Interviewer: Which surface of the target does this nanobody cover?

Designer: A largely hydrophobic patch on thioredoxin, formed by a short helix and the loop after it. Every structure here, and every gain or loss, is a computational estimate rather than a measurement.

Interviewer: The target sequence is MKIKILGTGCPNCKVLEKNTKDAVEELKIKAEIEKVTDITKIMEYGIMSIPALVIDEKVVSYGKVLSSNEIKKLLK

The starting nanobody is EVQLVESGGGLVQAGGSLRLFCAASGFTFSDYATAWLRQAPGKRREWVALIESDGNIEYADSVKDRFTISRDNAKNTVSLQMNSLKPEDTAIYFCARLESGYQILWGQGTQVTVSS

Folding the sequences together gives this model.
Amino acid sequence: MKIKILGTGCPNCKVLEKNTKDAVEELKIKAEIEKVTDITKIMEYGIMSIPALVIDEKVVSYGKVLSSNEIKKLLK
Amino acid sequence: EVQLVESGGGLVQAGGSLRLFCAASGFTFSDYATAWLRQAPGKRREWVALIESDGNIEYADSVKDRFTISRDNAKNTVSLQMNSLKPEDTAIYFCARLESGYQILWGQGTQVTVSS
Repeated sequence: MKIKILGTGCPNCKVLEKNTKDAVEELKIKAEIEKVTDITKIMEYGIMSIPALVIDEKVVSYGKVLSSNEIKKLLK
Repeated sequence: EVQLVESGGGLVQAGGSLRLFCAASGFTFSDYATAWLRQAPGKRREWVALIESDGNIEYADSVKDRFTISRDNAKNTVSLQMNSLKPEDTAIYFCARLESGYQILWGQGTQVTVSS
């Protein structure tokens, strides 16, 4: 499973990253978490705002900071 | 109301040229970074060119030396001059504005078709 955090390093992007790491750890799943910070690459996902969460190349959220519980629901 | 409207798309023969325009209403292009992206059928959206508010310009390697992005502050437009067109350039072309707060404003796109 590959998870991407799309964001330029803003405070909300950091919170989403932490909540994603917490969710992966709590579910005890094996996942690679990558940060994507290059705005030209971020735009290729066609999203309306950052931060965004991508799971196995599918955009599952953009423009909000999901809680660890919300992310766990998306990983199941 | 804030909008981007693309125009200038159409059908062109390989080796030909086409000029796309992106018109803004409700804001001034010189205050923002503006990009062109394209999406071919069944493929992911691909970044093509970027012009920053300070005028700095970048291109994707696949279009470098063939495409030219420019901004006309008097007309409040951004354009993309596309030369030496190839069939693989066939796509819907989108202009997009980056704004503070990390939101991205997209136009609806204009179709470019390059026939062999």

Numbering each chain sequentially, without an antibody scheme, what touches what?

Designer: The binder's Ala35, Leu37, Leu98, Ile104 and Trp106 surround target Met43, while its framework residues Arg45 and Trp47 meet target Glu44. In CDR3, Tyr102 and Ile104 form backbone-to-backbone hydrogen bonds with target Ile50 and Met48, respectively.

Interviewer: The first trial mutates the binder with A33I/L98W. What happens?

Designer: It is expected to help, and becomes the parent sequence. In CDR1, Ile33 reaches target Ile39, where alanine had no steady contact. In CDR3, Trp98 keeps leucine's contacts with target Ile39 and Met43 and adds Thr8, Ile42 and Ile50. Both larger side chains plausibly cover more of the hydrophobic patch.

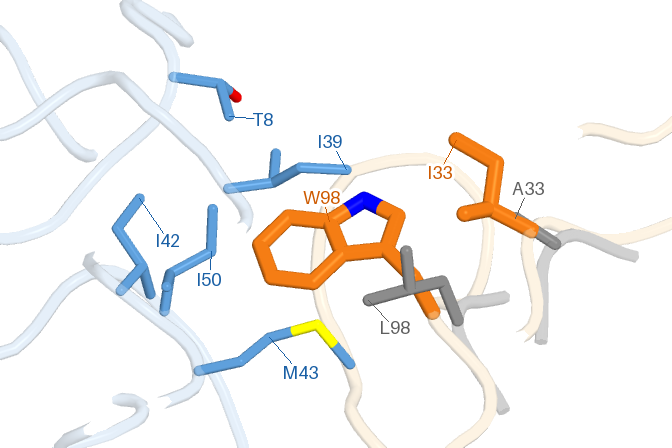
A33I/L98W beside target Thr8, Ile39, Ile42, Met43 and Ile50, with old side chains gray, new ones orange and target residues blue. In every panel, a dashed line is a polar contact in that particular model; the description keeps to bonds found in a majority of the models.

Interviewer: What about L50M/Y102G?

Designer: This pair is expected to help greatly, and is carried forward. In CDR2, Leu50 only grazed target Thr40, whereas flexible Met50 rests against both Ile39 and Thr40. Gly102 sheds the ring but keeps the backbone bond to target Ile50, and binder Arg44 gains a salt bridge to target Glu44. Neither mutation can take sole credit.

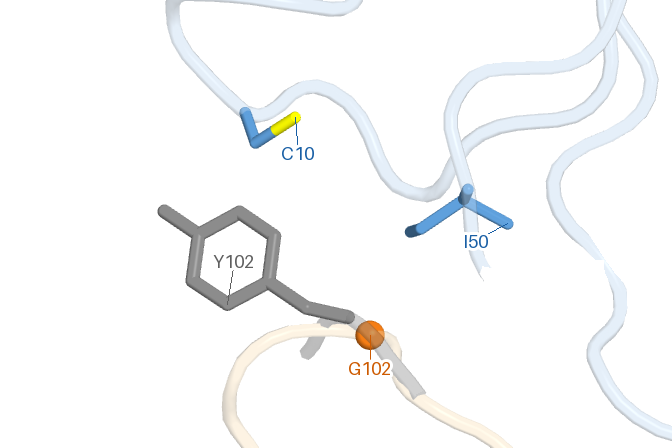
Y102G beside target Cys10 and Ile50.

Interviewer: And G102K/Q103H, both in CDR3?

Designer: They are expected to hurt badly, so the parent sequence stays. Gly102 bonded to target Ile50 and Gln103 brushed target Met48 and Ser49, but the variant cannot be placed reliably, leaving no new contacts to explain the loss.

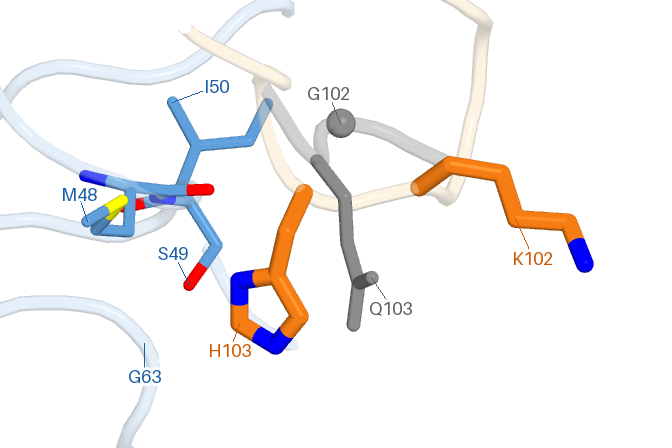
G102K/Q103H laid onto the parent's pose, near target Met48, Ser49 and Ile50.

Interviewer: How does E99D/Q103R fare?

Designer: It is expected to help, and joins the parent sequence. The longer Arg103 lies against target Ser49, which glutamine only skimmed. Neither acid at CDR3 position 99 makes a lasting target contact. Binder Arg44 also switches its salt bridge from target Glu44 to Glu57, so the gain has several possible sources.

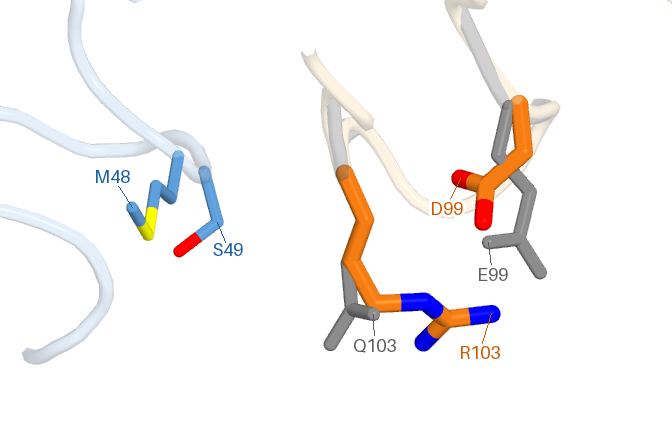
E99D/Q103R with target Met48 and Ser49.

Interviewer: What does R103Q/I104Y do?

Designer: It is expected to hurt severely. Arg103 touched target Ser49, and Ile104 nestled against target Ile47 and Met48; the variant has no dependable placement. Since earlier parents accommodated Gln103, I suspect the tyrosine, whose bulky, polar-tipped ring may suit that hydrophobic spot poorly.

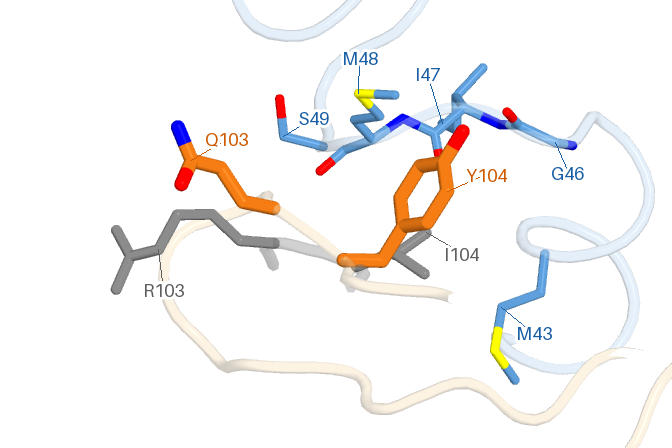
R103Q/I104Y laid onto the parent's pose, near target Met43, Ile47, Met48 and Ser49.

Interviewer: And R103Y/I104Y?

Designer: This too is expected to hurt severely. With the complex uncertain, I cannot say what replaces the contacts with target Ile47, Met48 and Ser49. Tyr104 is common to both trials, which adds to the suspicion without isolating it.

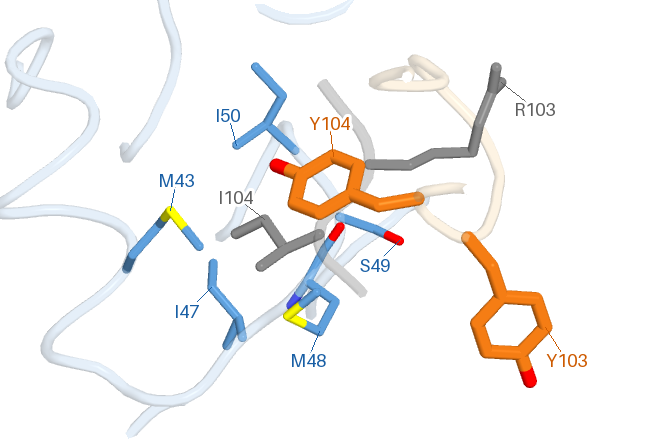
R103Y/I104Y with target Met43, Ile47, Met48, Ser49 and Ile50.

Interviewer: What comes of W98Y/I104P?

Designer: It is expected to hurt a great deal, and no trustworthy arrangement emerges. Proline lacks the amide hydrogen that backbone pairing with target Met48 may need, and tyrosine offers less surface than Trp98 spread between target Ile39 and Ile50. Either could matter.

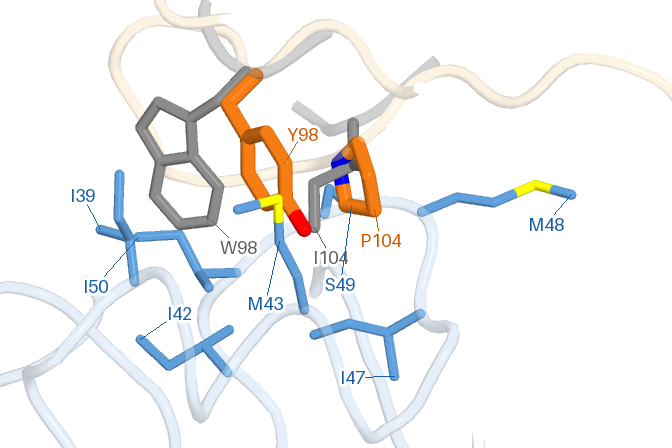
W98Y/I104P laid onto the parent's pose, near target Ile39, Met43, Met48 and Ile50.

Interviewer: W98L/G102Y restores two starting residues. With what result?

Designer: The reversal is expected to hurt strongly. Leu98 retains only target Ile39 and Met43. Tyr102 leans on target Thr8 and Ile50 but lacks glycine's backbone bond. Binder Ile33 and Met50 also lose target Ile39, and binder Arg103 loses target Ser49, suggesting a wider loosening.

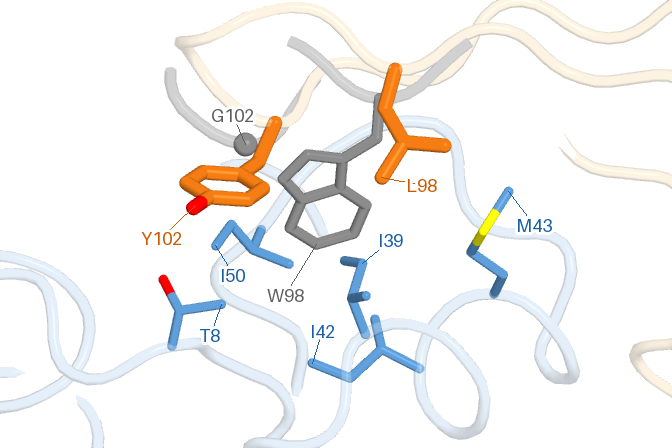
W98L/G102Y with target Thr8, Ile39, Ile42, Met43 and Ile50.

Interviewer: How about G102T/I104V?

Designer: That is expected to hurt badly, and the binder's position becomes uncertain. These residues supplied the backbone bonds to target Ile50 and Met48. Branched threonine might restrict a conformation glycine allows, and valine might fill less space than isoleucine, but no contacts confirm either idea.

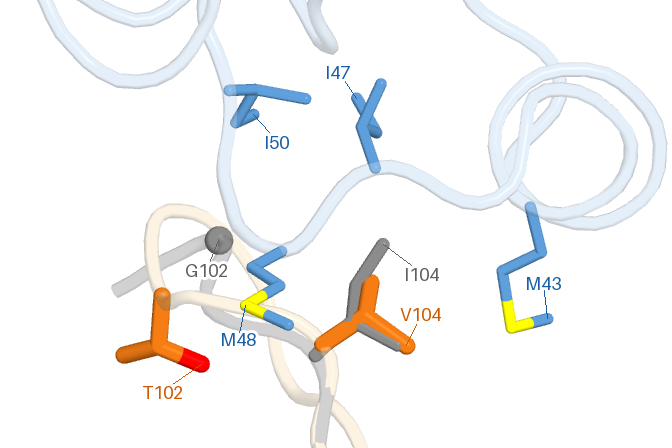
G102T/I104V laid onto the parent's pose, near target Ile47, Met48 and Ile50.

Interviewer: What is the prediction for W98E/G102K?

Designer: They are expected to hurt greatly. Lys102 preserves the backbone bond to target Ile50, but Glu98 touches only target Ile39 and Met43, where a charge is probably costly. Binder Ile33, Met50 and Arg103 lose the same contacts as with W98L/G102Y.

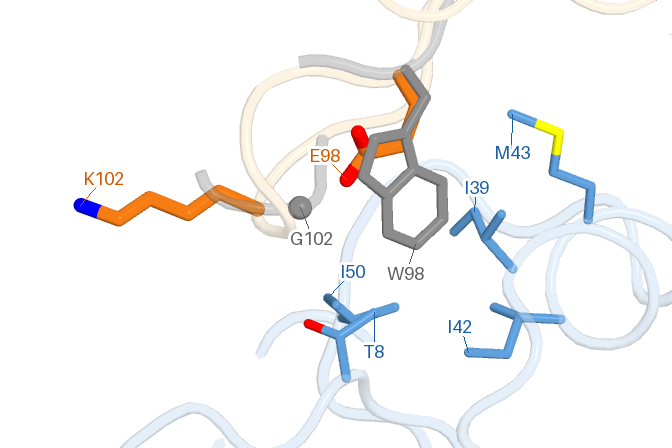
W98E/G102K beside target Thr8, Ile39, Ile42, Met43 and Ile50.

Interviewer: And for W98L/G102D?

Designer: Again, the pair is expected to hurt greatly. Asp102 keeps the backbone bond and sits against target Ile50, yet Leu98 reaches only target Ile39, and those same three supporting contacts disappear. The backbone bond apparently cannot make up for thinner hydrophobic coverage.

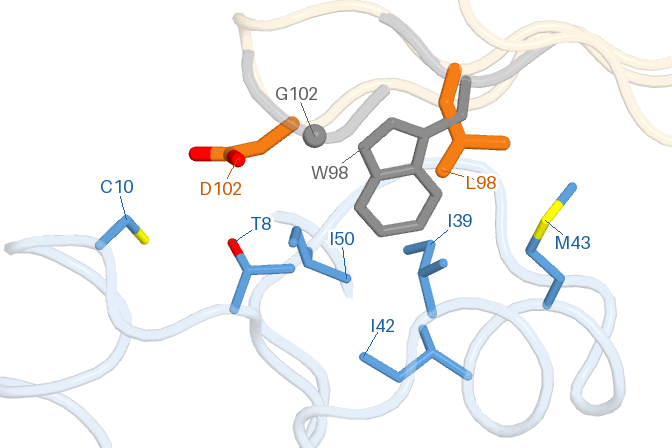
W98L/G102D with target Cys10, Ile39, Met43 and Ile50.

Interviewer: Where does I33Y/W98F lead?

Designer: It is expected to hurt severely. Binder Ile33 and Trp98 shared target Ile39, and enlarging one while shrinking the other may spoil their joint fit. That is conjecture, since the variant has no reliable binding geometry.

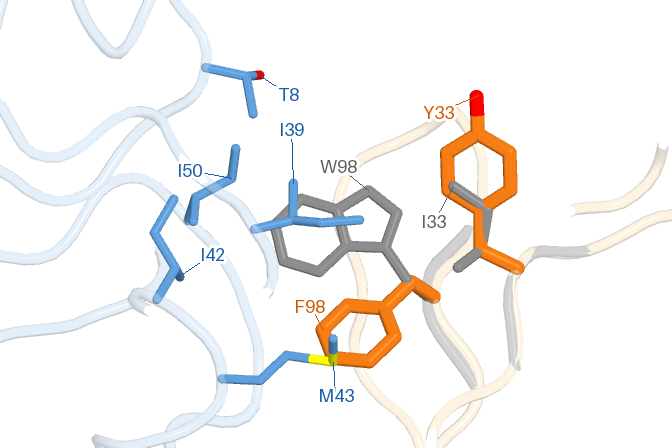
I33Y/W98F laid onto the parent's pose, near target Ile39, Ile42, Met43 and Ile50.

Interviewer: What about A35K/A96S, in CDR1 and CDR3?

Designer: These mutations are expected to hurt badly. Ala35 sat against target Met43, and Ala96 was just within reach of it. The new contacts are unknown, but a long, charged lysine and a polar serine seem poor neighbors for an enclosed methionine.

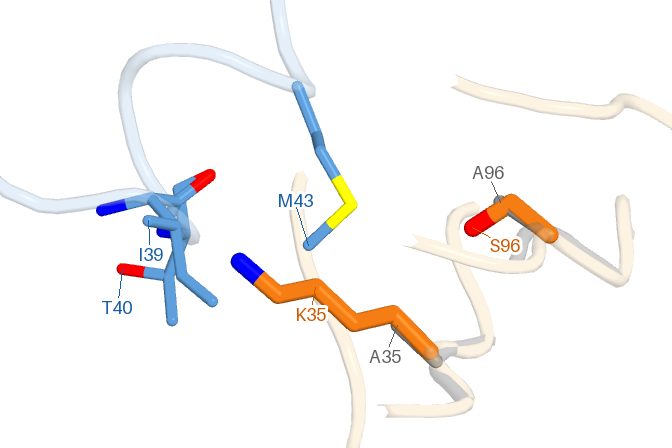
A35K/A96S laid onto the parent's pose, near target Ile39, Thr40 and Met43.

Interviewer: How does M50L/W98M compare with the parent sequence?

Designer: It is expected to hurt. Leu50 gives up target Ile39 and scarcely meets Thr40, while Met98 holds only target Ile39. Binder Ile104 picks up target Met43, but Arg103 leaves target Ser49. Both replacements are hydrophobic, so shape and reach probably matter too.

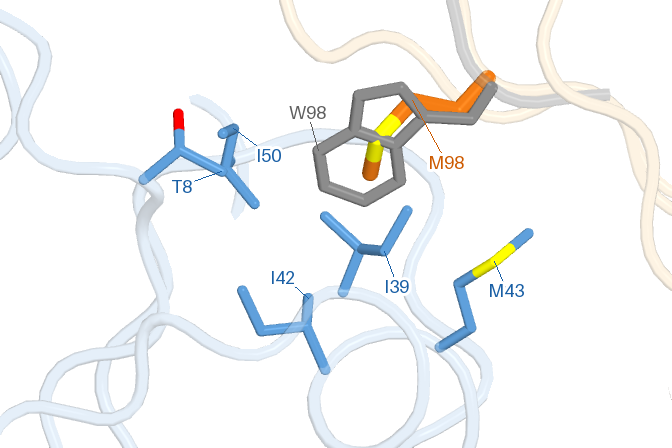
W98M with target Thr8, Ile39, Ile42, Met43 and Ile50.

Interviewer: And M50N/W98F?

Designer: That one is expected to hurt a great deal. Asn50 just grazes target Thr40, and Phe98, though aromatic, keeps only target Ile39. The contact changes match the previous trial, so they do not explain the larger loss; asparagine's polarity may contribute.

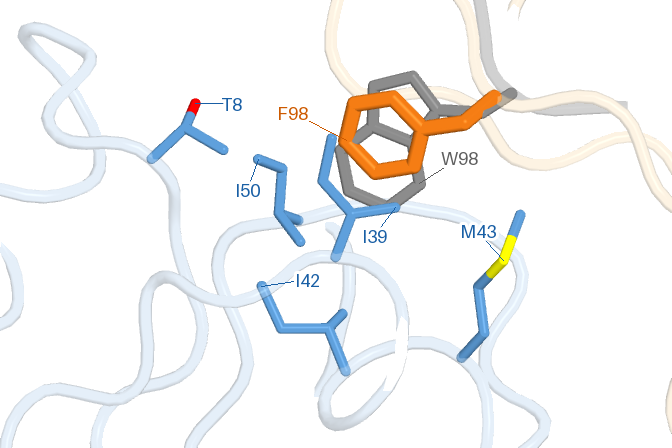
W98F beside target Thr8, Ile39, Ile42, Met43 and Ile50.

Interviewer: What happens with F29I/E52R?

Designer: It is expected to help, and both mutations enter the parent sequence. CDR1 position 29 has no steady target contact before or after. In CDR2, Glu52 had none either, and Arg52 merely brushes target Ile39. These contacts do not explain the gain, though altered charge or loop shape might.

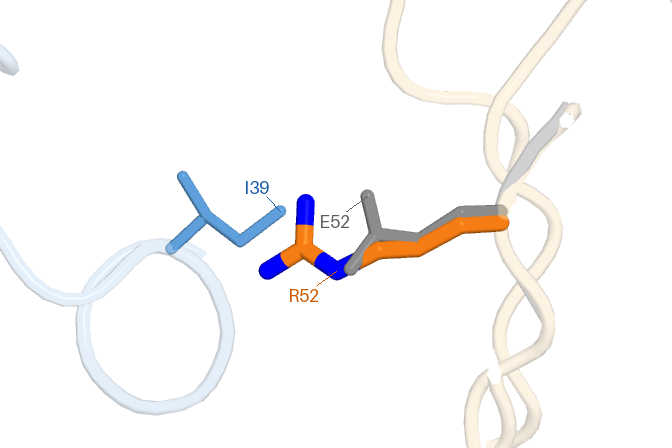
E52R with target Ile39.

Interviewer: What does A35P/I104F do?

Designer: The combination is expected to hurt. Pro35 still touches target Met43. Phe104 keeps isoleucine's contacts and backbone bond, and both it and binder Trp47 gain target Met43. However, binder Trp98 loses target Thr8, Ile42 and Met43, so the added bulk may come at the tryptophan's expense.

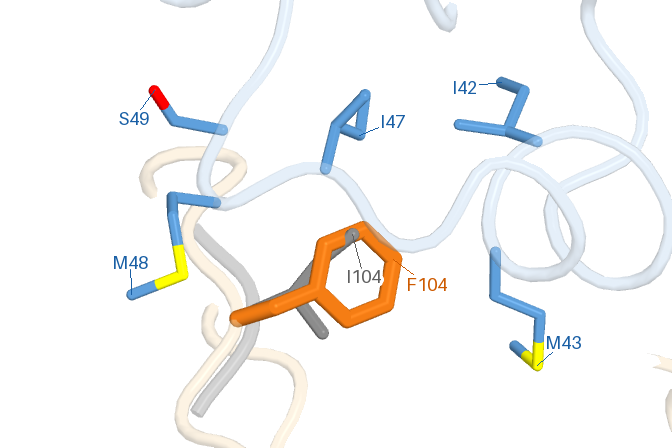
I104F with target Ile42, Met43, Ile47, Met48 and Ser49.

Interviewer: And R52N/R103K?

Designer: They are expected to hurt strongly. Asn52 loses arginine's faint contact with target Ile39. In this parent, Arg103 only skims target Met48 and Ser49, and lysine skims Ser49 alone. The binder also shifts on the target, but such light contacts hardly account for so large a loss.

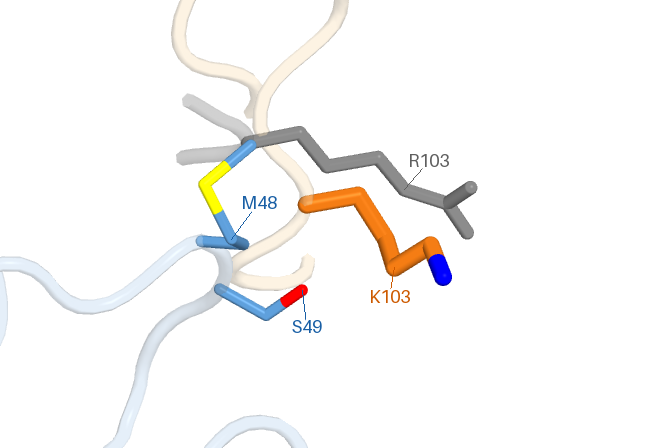
R103K beside target Met48 and Ser49.

Interviewer: Which design comes out best overall?

Designer: The one carrying F29I/A33I/L50M/E52R/L98W/E99D/Y102G/Q103R. Together, these mutations are expected to help greatly relative to the start, and the interface is predicted with confidence. Its sequence is EVQLVESGGGLVQAGGSLRLFCAASGFTISDYITAWLRQAPGKRREWVAMIRSDGNIEYADSVKDRFTISRDNAKNTVSLQMNSLKPEDTAIYFCARWDSGGRILWGQGTQVTVSS

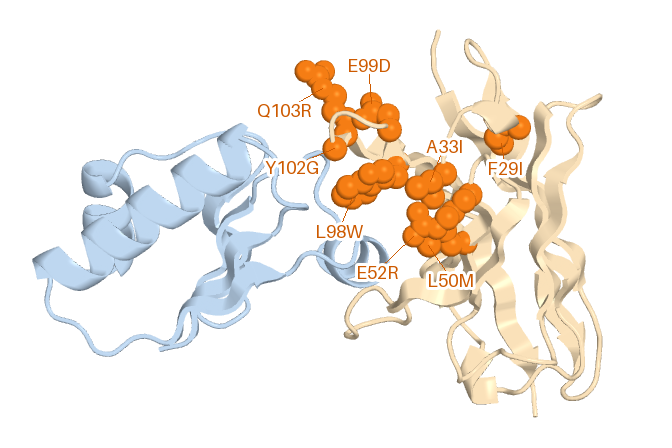
The whole final complex, with the target pale blue, the binder pale orange and side chains that differ from the start as orange spheres.

Interviewer: So what does this target want from a binder?

Designer: The predictions favor close hydrophobic coverage of target Ile39 and Met43. On the binder, that means a broad tryptophan at 98, isoleucine at 33 and methionine at 50 reaching toward the helix, and a small alanine at 35. Along the target's loop, they favor binder Gly102 and aliphatic Ile104, whose backbones pair with target Ile50 and Met48. Framework Leu37, Arg45, Trp47 and Trp106 complete the cover, with Arg44 bridging to target Glu57. Arginines at binder positions 52 and 103 are favored at the rim, for less clear reasons.

Because the mutations come in pairs, each single preference is an inference. Still, the predictions argue against replacing Trp98, giving position 102 a side chain again, exchanging Ile104 for an aromatic residue, proline or valine, and placing a charge against target Met43.